Mutations in a minibinder designed against Bacillales phosphoglycerate mutase

The starting design is a 63-residue, three-helix minibinder set against the glycolytic enzyme phosphoglycerate mutase from Bacillales. All structures and binding outcomes here are computed, and none has been measured.

Target sequence: METIMYLIRHGETDWNSSRRIQGHSDVALNERGLRQAELVGARLKQEILHAVYSSDLCRAHVTAEHIAKHFGYGISTHITLRERCYGRLEGLTYEEIRDRFSQEDEETHGIETFDAMQQRAVTALTEIASQHPGQTIVVVSHGGLINSFLHYVTGGLQGTGITKIENTGINLFRFADQRWEVLQVNNTDHLEA

Starting design: MDKRFKKFEKKAEKIAKEKKKIDEKSLKKLFKFIYKAQMDFEEIEFFLYGIFDEKEVKKILNL

Predicted complex (target, then binder):
Amino acid sequence: METIMYLIRHGETDWNSSRRIQGHSDVALNERGLRQAELVGARLKQEILHAVYSSDLCRAHVTAEHIAKHFGYGISTHITLRERCYGRLEGLTYEEIRDRFSQEDEETHGIETFDAMQQRAVTALTEIASQHPGQTIVVVSHGGLINSFLHYVTGGLQGTGITKIENTGINLFRFADQRWEVLQVNNTDHLEA
Amino acid sequence: MDKRFKKFEKKAEKIAKEKKKIDEKSLKKLFKFIYKAQMDFEEIEFFLYGIFDEKEVKKILNL
């Protein structure tokens, strides 16, 4: 029996609009992000959903709340669904990072490796999906994590460095026979008037 | 992907030199960092907006 997974990027934050690196920093949705969360929730209330998951970071969790409220479900939060850890770069703009480059090796900034992030994404999402045979679930996470998973599922044809995942963009996956298949990438129809 | 990324870097180097945005060594260091860290597209945009204006970033990234 297969699992259908909606994998959704959180709504917009002020750090998205001000071009600051967020990573593990607990930045809240801005007004536009809250509206996006309402719209994706309205889009999904027409579906039959069996569970809602999110990272524990508030931008993902609050986005998930706007979805889960239509179903009366609680939200299962997982630290393993967090965005890529950017260490000392979190909260900085390029100008602020550039000053650090002139004084320090950029590799020492404590950035989680792509491989480590991808491995935790694949592990977490596979463990979650394995609990829902014959069911449809929602997972709200972050752009970097979602793209690393797309990279894994597509053998690098989509995802990191290639695919733009918009805030509340919907990505649809199937898990069956211990294998993942991508069905849809970055659907934003709910954001159109 | 490597070919598309090298095209981005080449365009960025040309614009930076013509408009004296940043020294060549610093720009090469940035692109080396972005590539080695396997940064996502949004972070690449963020880094470029720190150097280039919106019109220049769109030209560099073919947007």

The binder's second and third helices lay Leu30, Phe33, Phe47 and Ile51 over a largely hydrophobic target patch formed by Leu89, Tyr94, Ile97, Phe101 and Ile111. The loop between these helices, including Gln38, Met39 and Asp40, meets target Arg84, Tyr86, Phe114 and Asn147. Binder Glu42 forms a salt bridge with target Arg9, while Arg4, on the first helix, reaches target Gly161 and Ile162.

1. In silico, the M39I mutant's affinity is about level with that of the starting design. Met39, in the binder's loop, packs against target Tyr86, whereas the shorter, branched isoleucine only grazes Arg84, Tyr86, Thr160 and Gly161. Close packing on Tyr86 therefore seems dispensable, at least with a hydrophobic replacement. The mutation is not kept.

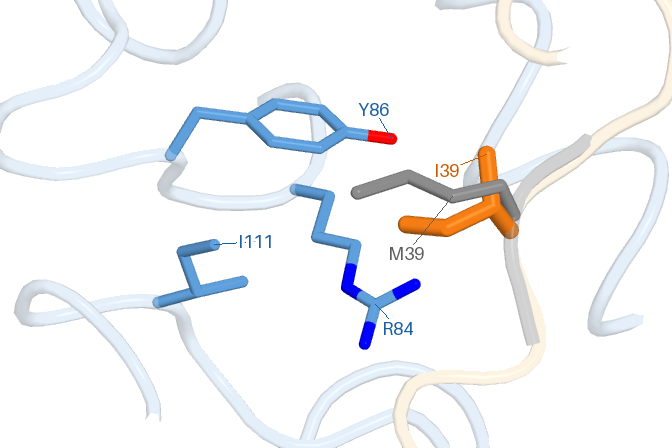
M39I near target Arg84, Tyr86 and Ile111, with the old side chain in gray, the new one in orange and target residues in blue. Dashes in these pictures mark polar contacts in a single prediction; only those that persist from model to model count as bonds in the text.

2. The binder bearing D40H is predicted to engage the target far less tightly than the starting design does. Loop residue Asp40 packs against target Asn147 and hydrogen-bonds to both that residue and the Gly161 backbone. With histidine, no reliable pose emerges. The site may need a small, negatively charged group, which a larger, mostly neutral ring cannot mimic.

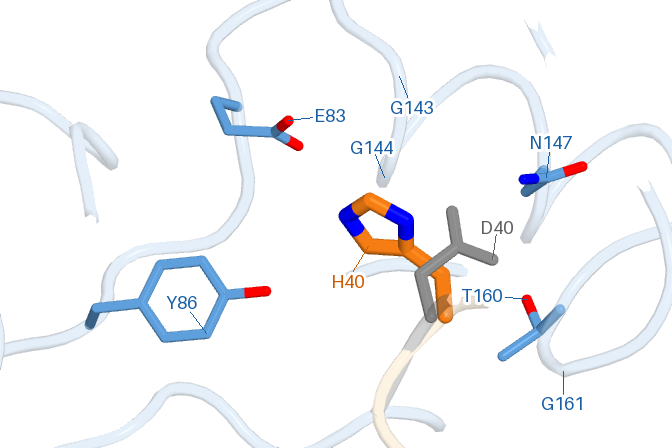
D40H among target residues including Tyr86, Asn147 and Gly161.

3. The double mutant D40Y/F47Y is expected to be a much worse binder than the starting design. It puts a bulky ring in place of the aspartate that bonds to target Asn147, and adds a hydroxyl to Phe47, which rests on target Tyr94 and Ile97 from the third helix. The complex cannot be placed with confidence. The outcome resembles that of D40H, but this mutant cannot separate the effects of its two mutations.

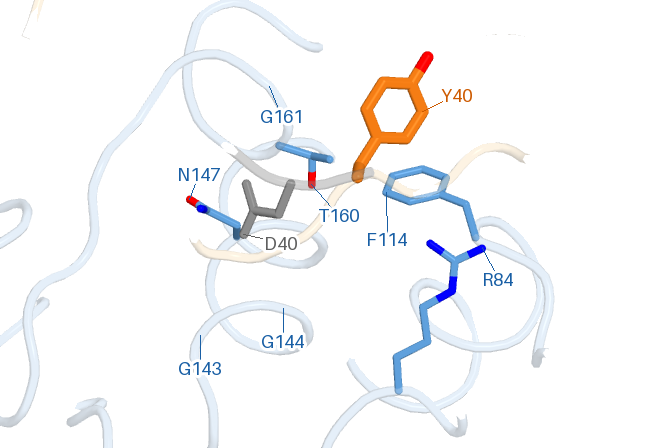
D40Y with target residues including Gly143, Gly144, Asn147 and Gly161.

4. Predicted binding after M39Q is sharply reduced relative to the starting design. Glutamine is about as long as the methionine that lies against target Tyr86, but ends in a polar amide, and the mutant has no dependable pose. Since isoleucine is tolerated, hydrophobic character probably matters more than exact shape at this loop position.

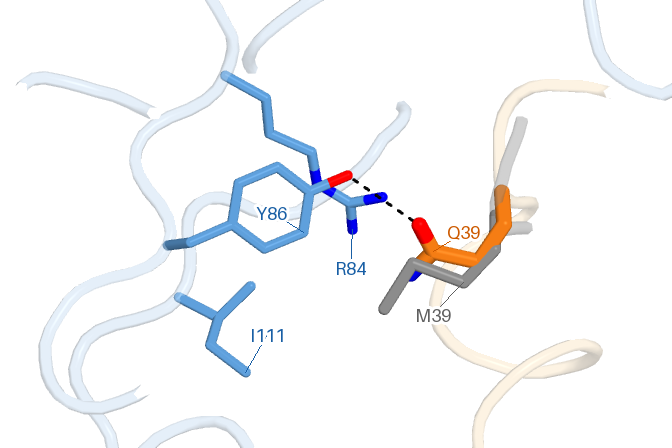
M39Q beside target Arg84, Tyr86 and Ile111.

5. For F46E, the computed call is no real difference from the starting design. Phe46, on the third helix, packs against target Asn16 and Arg19. Glutamate touches Arg19 and Tyr94, and forms a salt bridge and a backbone hydrogen bond with Arg19. Elsewhere, binder Glu43 gains a hydrogen bond to target Tyr86, while binder Tyr49 leaves Arg19, among other shifts. Gains and losses apparently cancel, and Phe46 is retained.

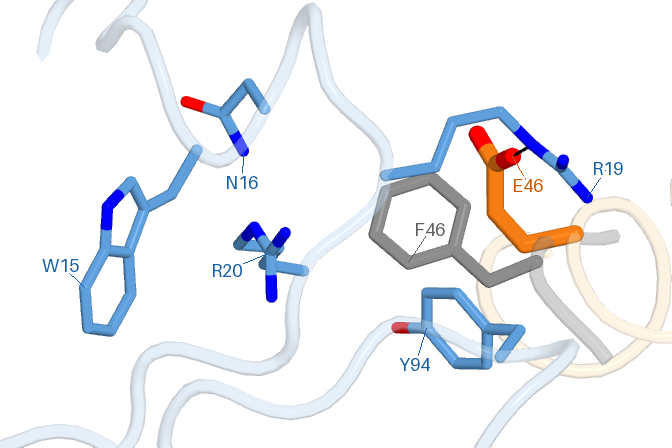
F46E with target residues including Asn16, Arg19 and Tyr94.

6. With F47L applied, modelled binding is weaker than for the starting design. Phe47 covers target Tyr94 and Ile97, but the smaller leucine reaches only Tyr94. The pose shifts: binder Phe33 loses target Leu89, Phe101 and Ile111, and binder Met1 settles by Ile97, Phe101 and Ser102. The full aromatic ring may help seat both helices on this patch.

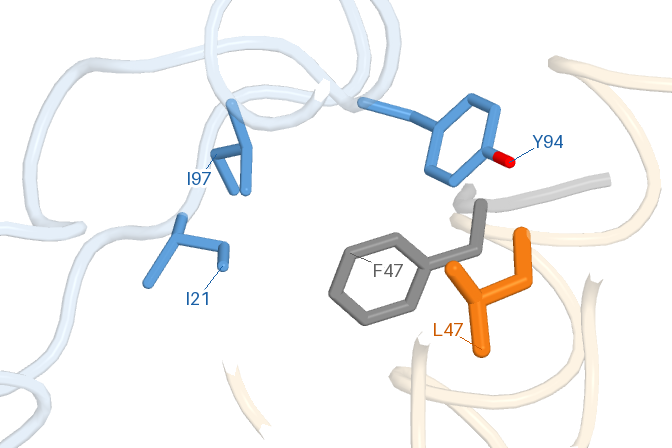
F47L next to target Ile21, Tyr94 and Ile97.

7. In silico, the affinity of F33I falls below that of the starting design. From the second helix, Phe33 packs against target Leu89, Phe101 and Ile111, whereas isoleucine holds no lasting contact. The binder moves, and its loop loses the backbone hydrogen bonds to target Arg84 and the packing on Tyr86. New contacts, such as binder Glu9 with target Tyr94, evidently do not compensate. Hydrophobicity without the ring's reach seems insufficient here.

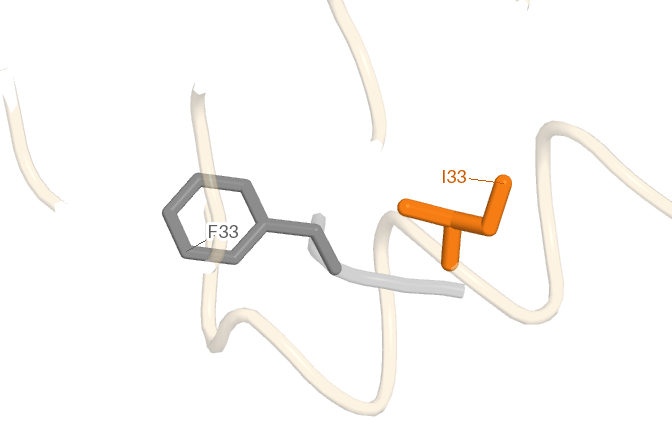
F33I, with the old binder laid onto the new pose and no target residue close enough to be drawn.

8. The binder bearing F41L is predicted to engage the target more tightly than the starting design does. At the start of the third helix, Phe41 merely brushes target Gly161, while leucine packs against Gly161, Ile162 and Lys164. Binder Met1 and Asp40 also gain contact with target Thr160, and binder Glu43 hydrogen-bonds to Tyr86. Leucine probably fits this target loop more closely than a rigid ring can. F41L is carried forward as the best design so far.

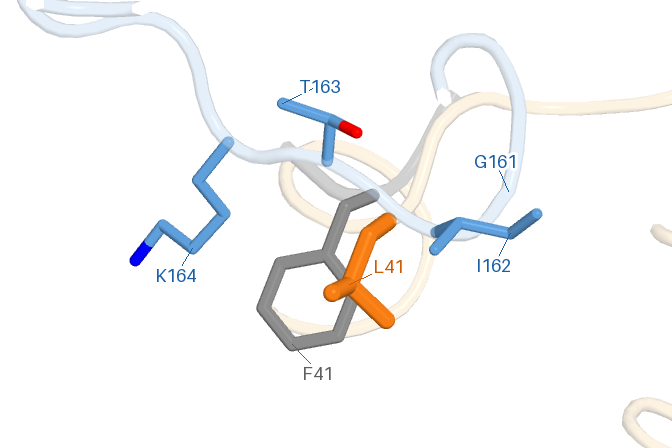
F41L against target Gly161, Ile162, Thr163 and Lys164.

9. The E45P mutant is expected to be a far worse binder than the best design so far. Glu45, on the third helix, forms a salt bridge with target Lys164, and proline makes no stable contact with the target. Binder Met1 also loses target Thr160, although binder Glu54 gains a salt bridge with Arg19. Proline both removes the charge and lacks the backbone NH that a helix uses, so either effect could contribute.

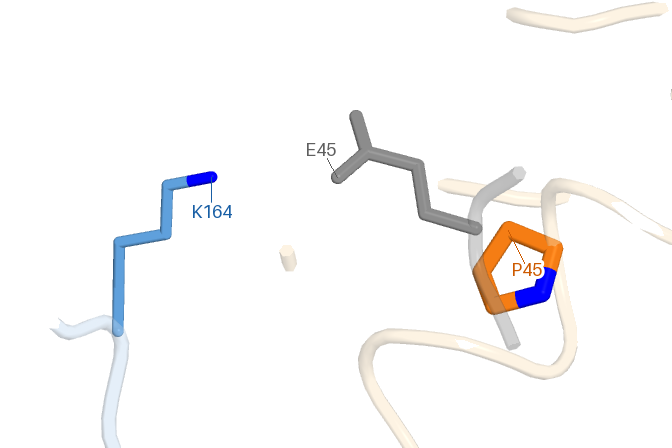
E45P near target Lys164.

10. Predicted binding after D40F is greatly reduced relative to the best design so far. In that design, Asp40 packs against target Asn147 and Thr160. Phenylalanine keeps these contacts and adds Gly143 and Gly144, and binder Phe47 gains target Phe101, so lost packing does not explain the result. As with histidine and tyrosine, the likelier problem is a bulky ring in a polar site suited to a small carboxylate.

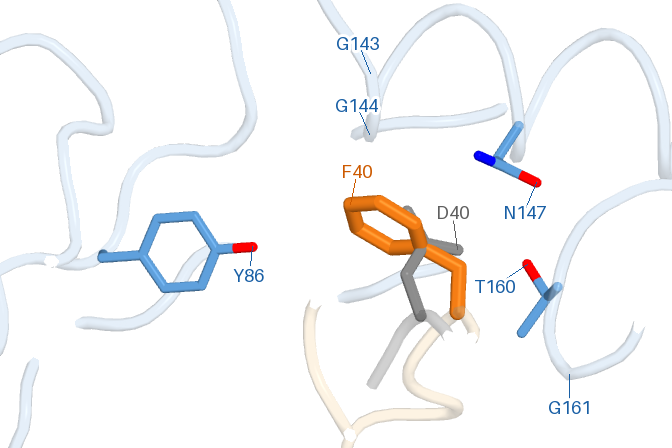
D40F among target residues including Gly143, Gly144, Asn147 and Thr160.

11. For Q38W, the computed call is worse than the best design so far. Gln38, in the binder's loop, lies against target Phe114. Tryptophan extends that contact to His151 and Thr160, while binder Glu43 loses its packing on target Tyr86. The large ring may disturb how the loop sits, although the contacts give no clear explanation.

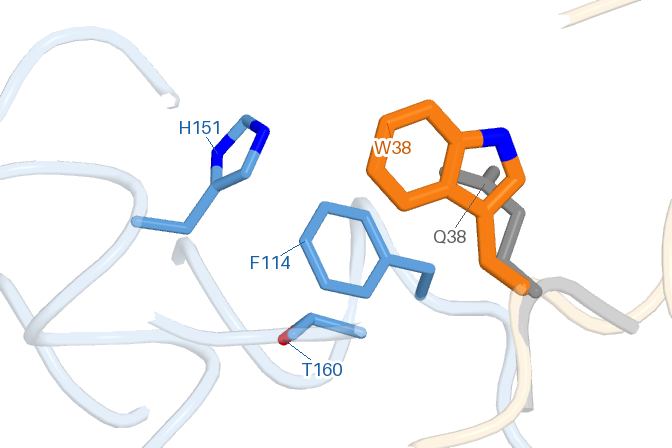
W38 from the Q38W mutation, with the original glutamine, beside target Phe114, His151 and Thr160.

12. With L41A applied, modelled binding is far weaker than for the best design so far. Alanine removes most of the side chain that packs against target Gly161, Ile162 and Lys164, and no convincing pose is found. Taken with the phenylalanine result, this suggests that position 41 needs hydrophobic bulk of a particular size and shape.

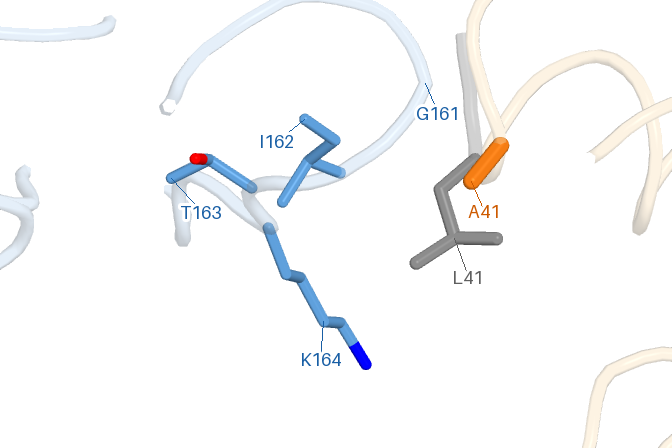
L41A opposite target Gly161, Ile162, Thr163 and Lys164.

13. In silico, the affinity of Q38M is on par with that of the best design so far. Methionine rests on target Phe114 as glutamine does, and binder Asp40 loses its contact with target Thr160. A slender, flexible chain appears sufficient here, with or without an amide. The mutation is not kept.

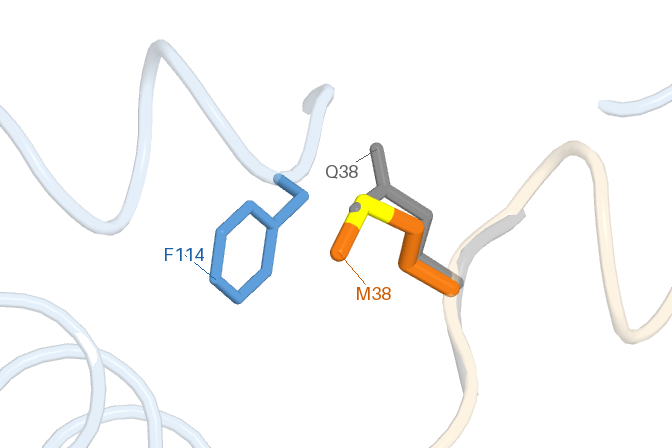
Q38M alongside target Phe114.

14. The binder bearing Q38K and Y49E is predicted to engage the target more tightly than the best design so far does. Lys38 preserves the packing on target Phe114 and makes a backbone hydrogen bond to Arg84. On the third helix, Glu49 replaces tyrosine's packing against target Arg19 with a salt bridge. Binder Arg4 gains a hydrogen bond to the backbone of target Gly156, and binder Asp40 loses Thr160. The charge pairing is a plausible benefit, but neither mutation is tested alone. Both are carried forward.

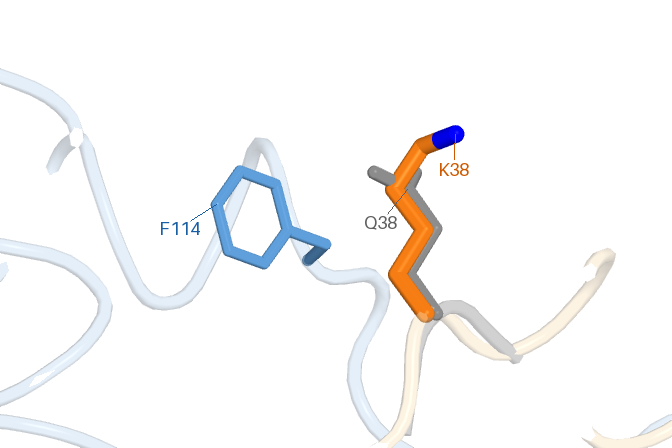
Q38K alongside target Phe114.

15. The F8Y mutant is expected to be a better binder than the best design so far. Phe8, on the first helix, makes only glancing contact with target Gly161. Tyrosine keeps the ring and adds a hydroxyl, forming a hydrogen bond to the Gly161 backbone that probably accounts for the gain. F8Y is carried forward.

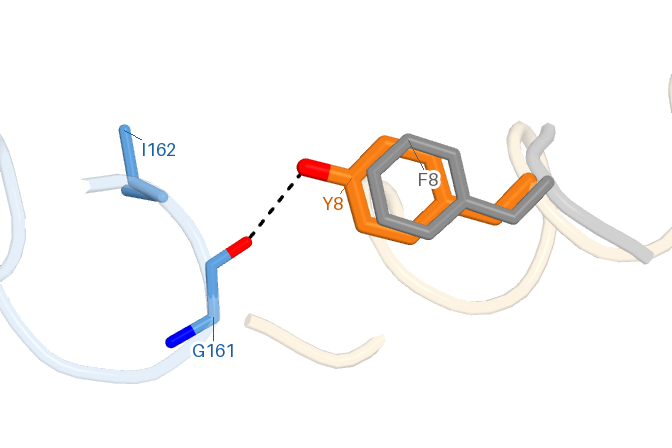
F8Y near target Gly161 and Ile162.

16. Predicted binding after F47Y is reduced relative to the best design so far. Here Phe47 packs against target Tyr94, Ile97 and Phe101, with a backbone hydrogen bond to Arg98. Tyrosine keeps that bond and packs against Tyr94 and Arg98, but gives up Ile97 and Phe101. Binder Leu30 also loses target Phe101, and binder Met39 loses Tyr86. This patch seems to prefer a full-sized, nonpolar ring, consistent with the F47L result.

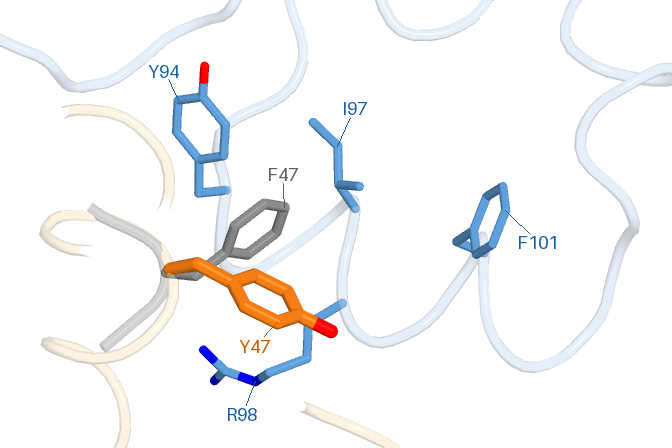
F47Y among target Tyr94, Ile97, Arg98 and Phe101.

The best design overall carries F8Y, Q38K, F41L and Y49E. It is predicted to bind far better than the starting design, and its interface is modelled with confidence.

Final design: MDKRFKKYEKKAEKIAKEKKKIDEKSLKKLFKFIYKAKMDLEEIEFFLEGIFDEKEVKKILNL

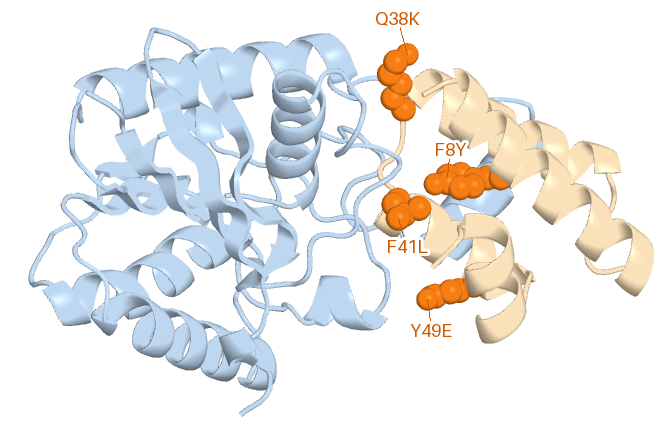
The final complex, with the target in pale blue, the binder in pale orange and side chains that differ from the start as orange spheres.

For this target, the predictions favor phenylalanine at binder positions 33 and 47, covering the patch of target Tyr94, Ile97, Phe101 and Ile111. In the binder's loop, they favor a slender chain at 38 against target Phe114, a hydrophobic residue at 39 near Tyr86, and aspartate at 40 beside Asn147. The target loop around Gly161 is best met by leucine at 41 and a hydrogen-bonding tyrosine at 8. Binder glutamates at 42, 45 and 49 pair with target Arg9, Lys164 and Arg19, respectively, although 42 is never varied and 49 changes only together with 38. Position 46 accepts phenylalanine or glutamate.

The predictions disfavor rings at 40, tryptophan at 38, glutamine at 39, alanine at 41, proline at 45, smaller aliphatic chains at 33 or 47, and an added hydroxyl at 47. Extra contacts from a bulkier side chain do not by themselves improve predicted binding.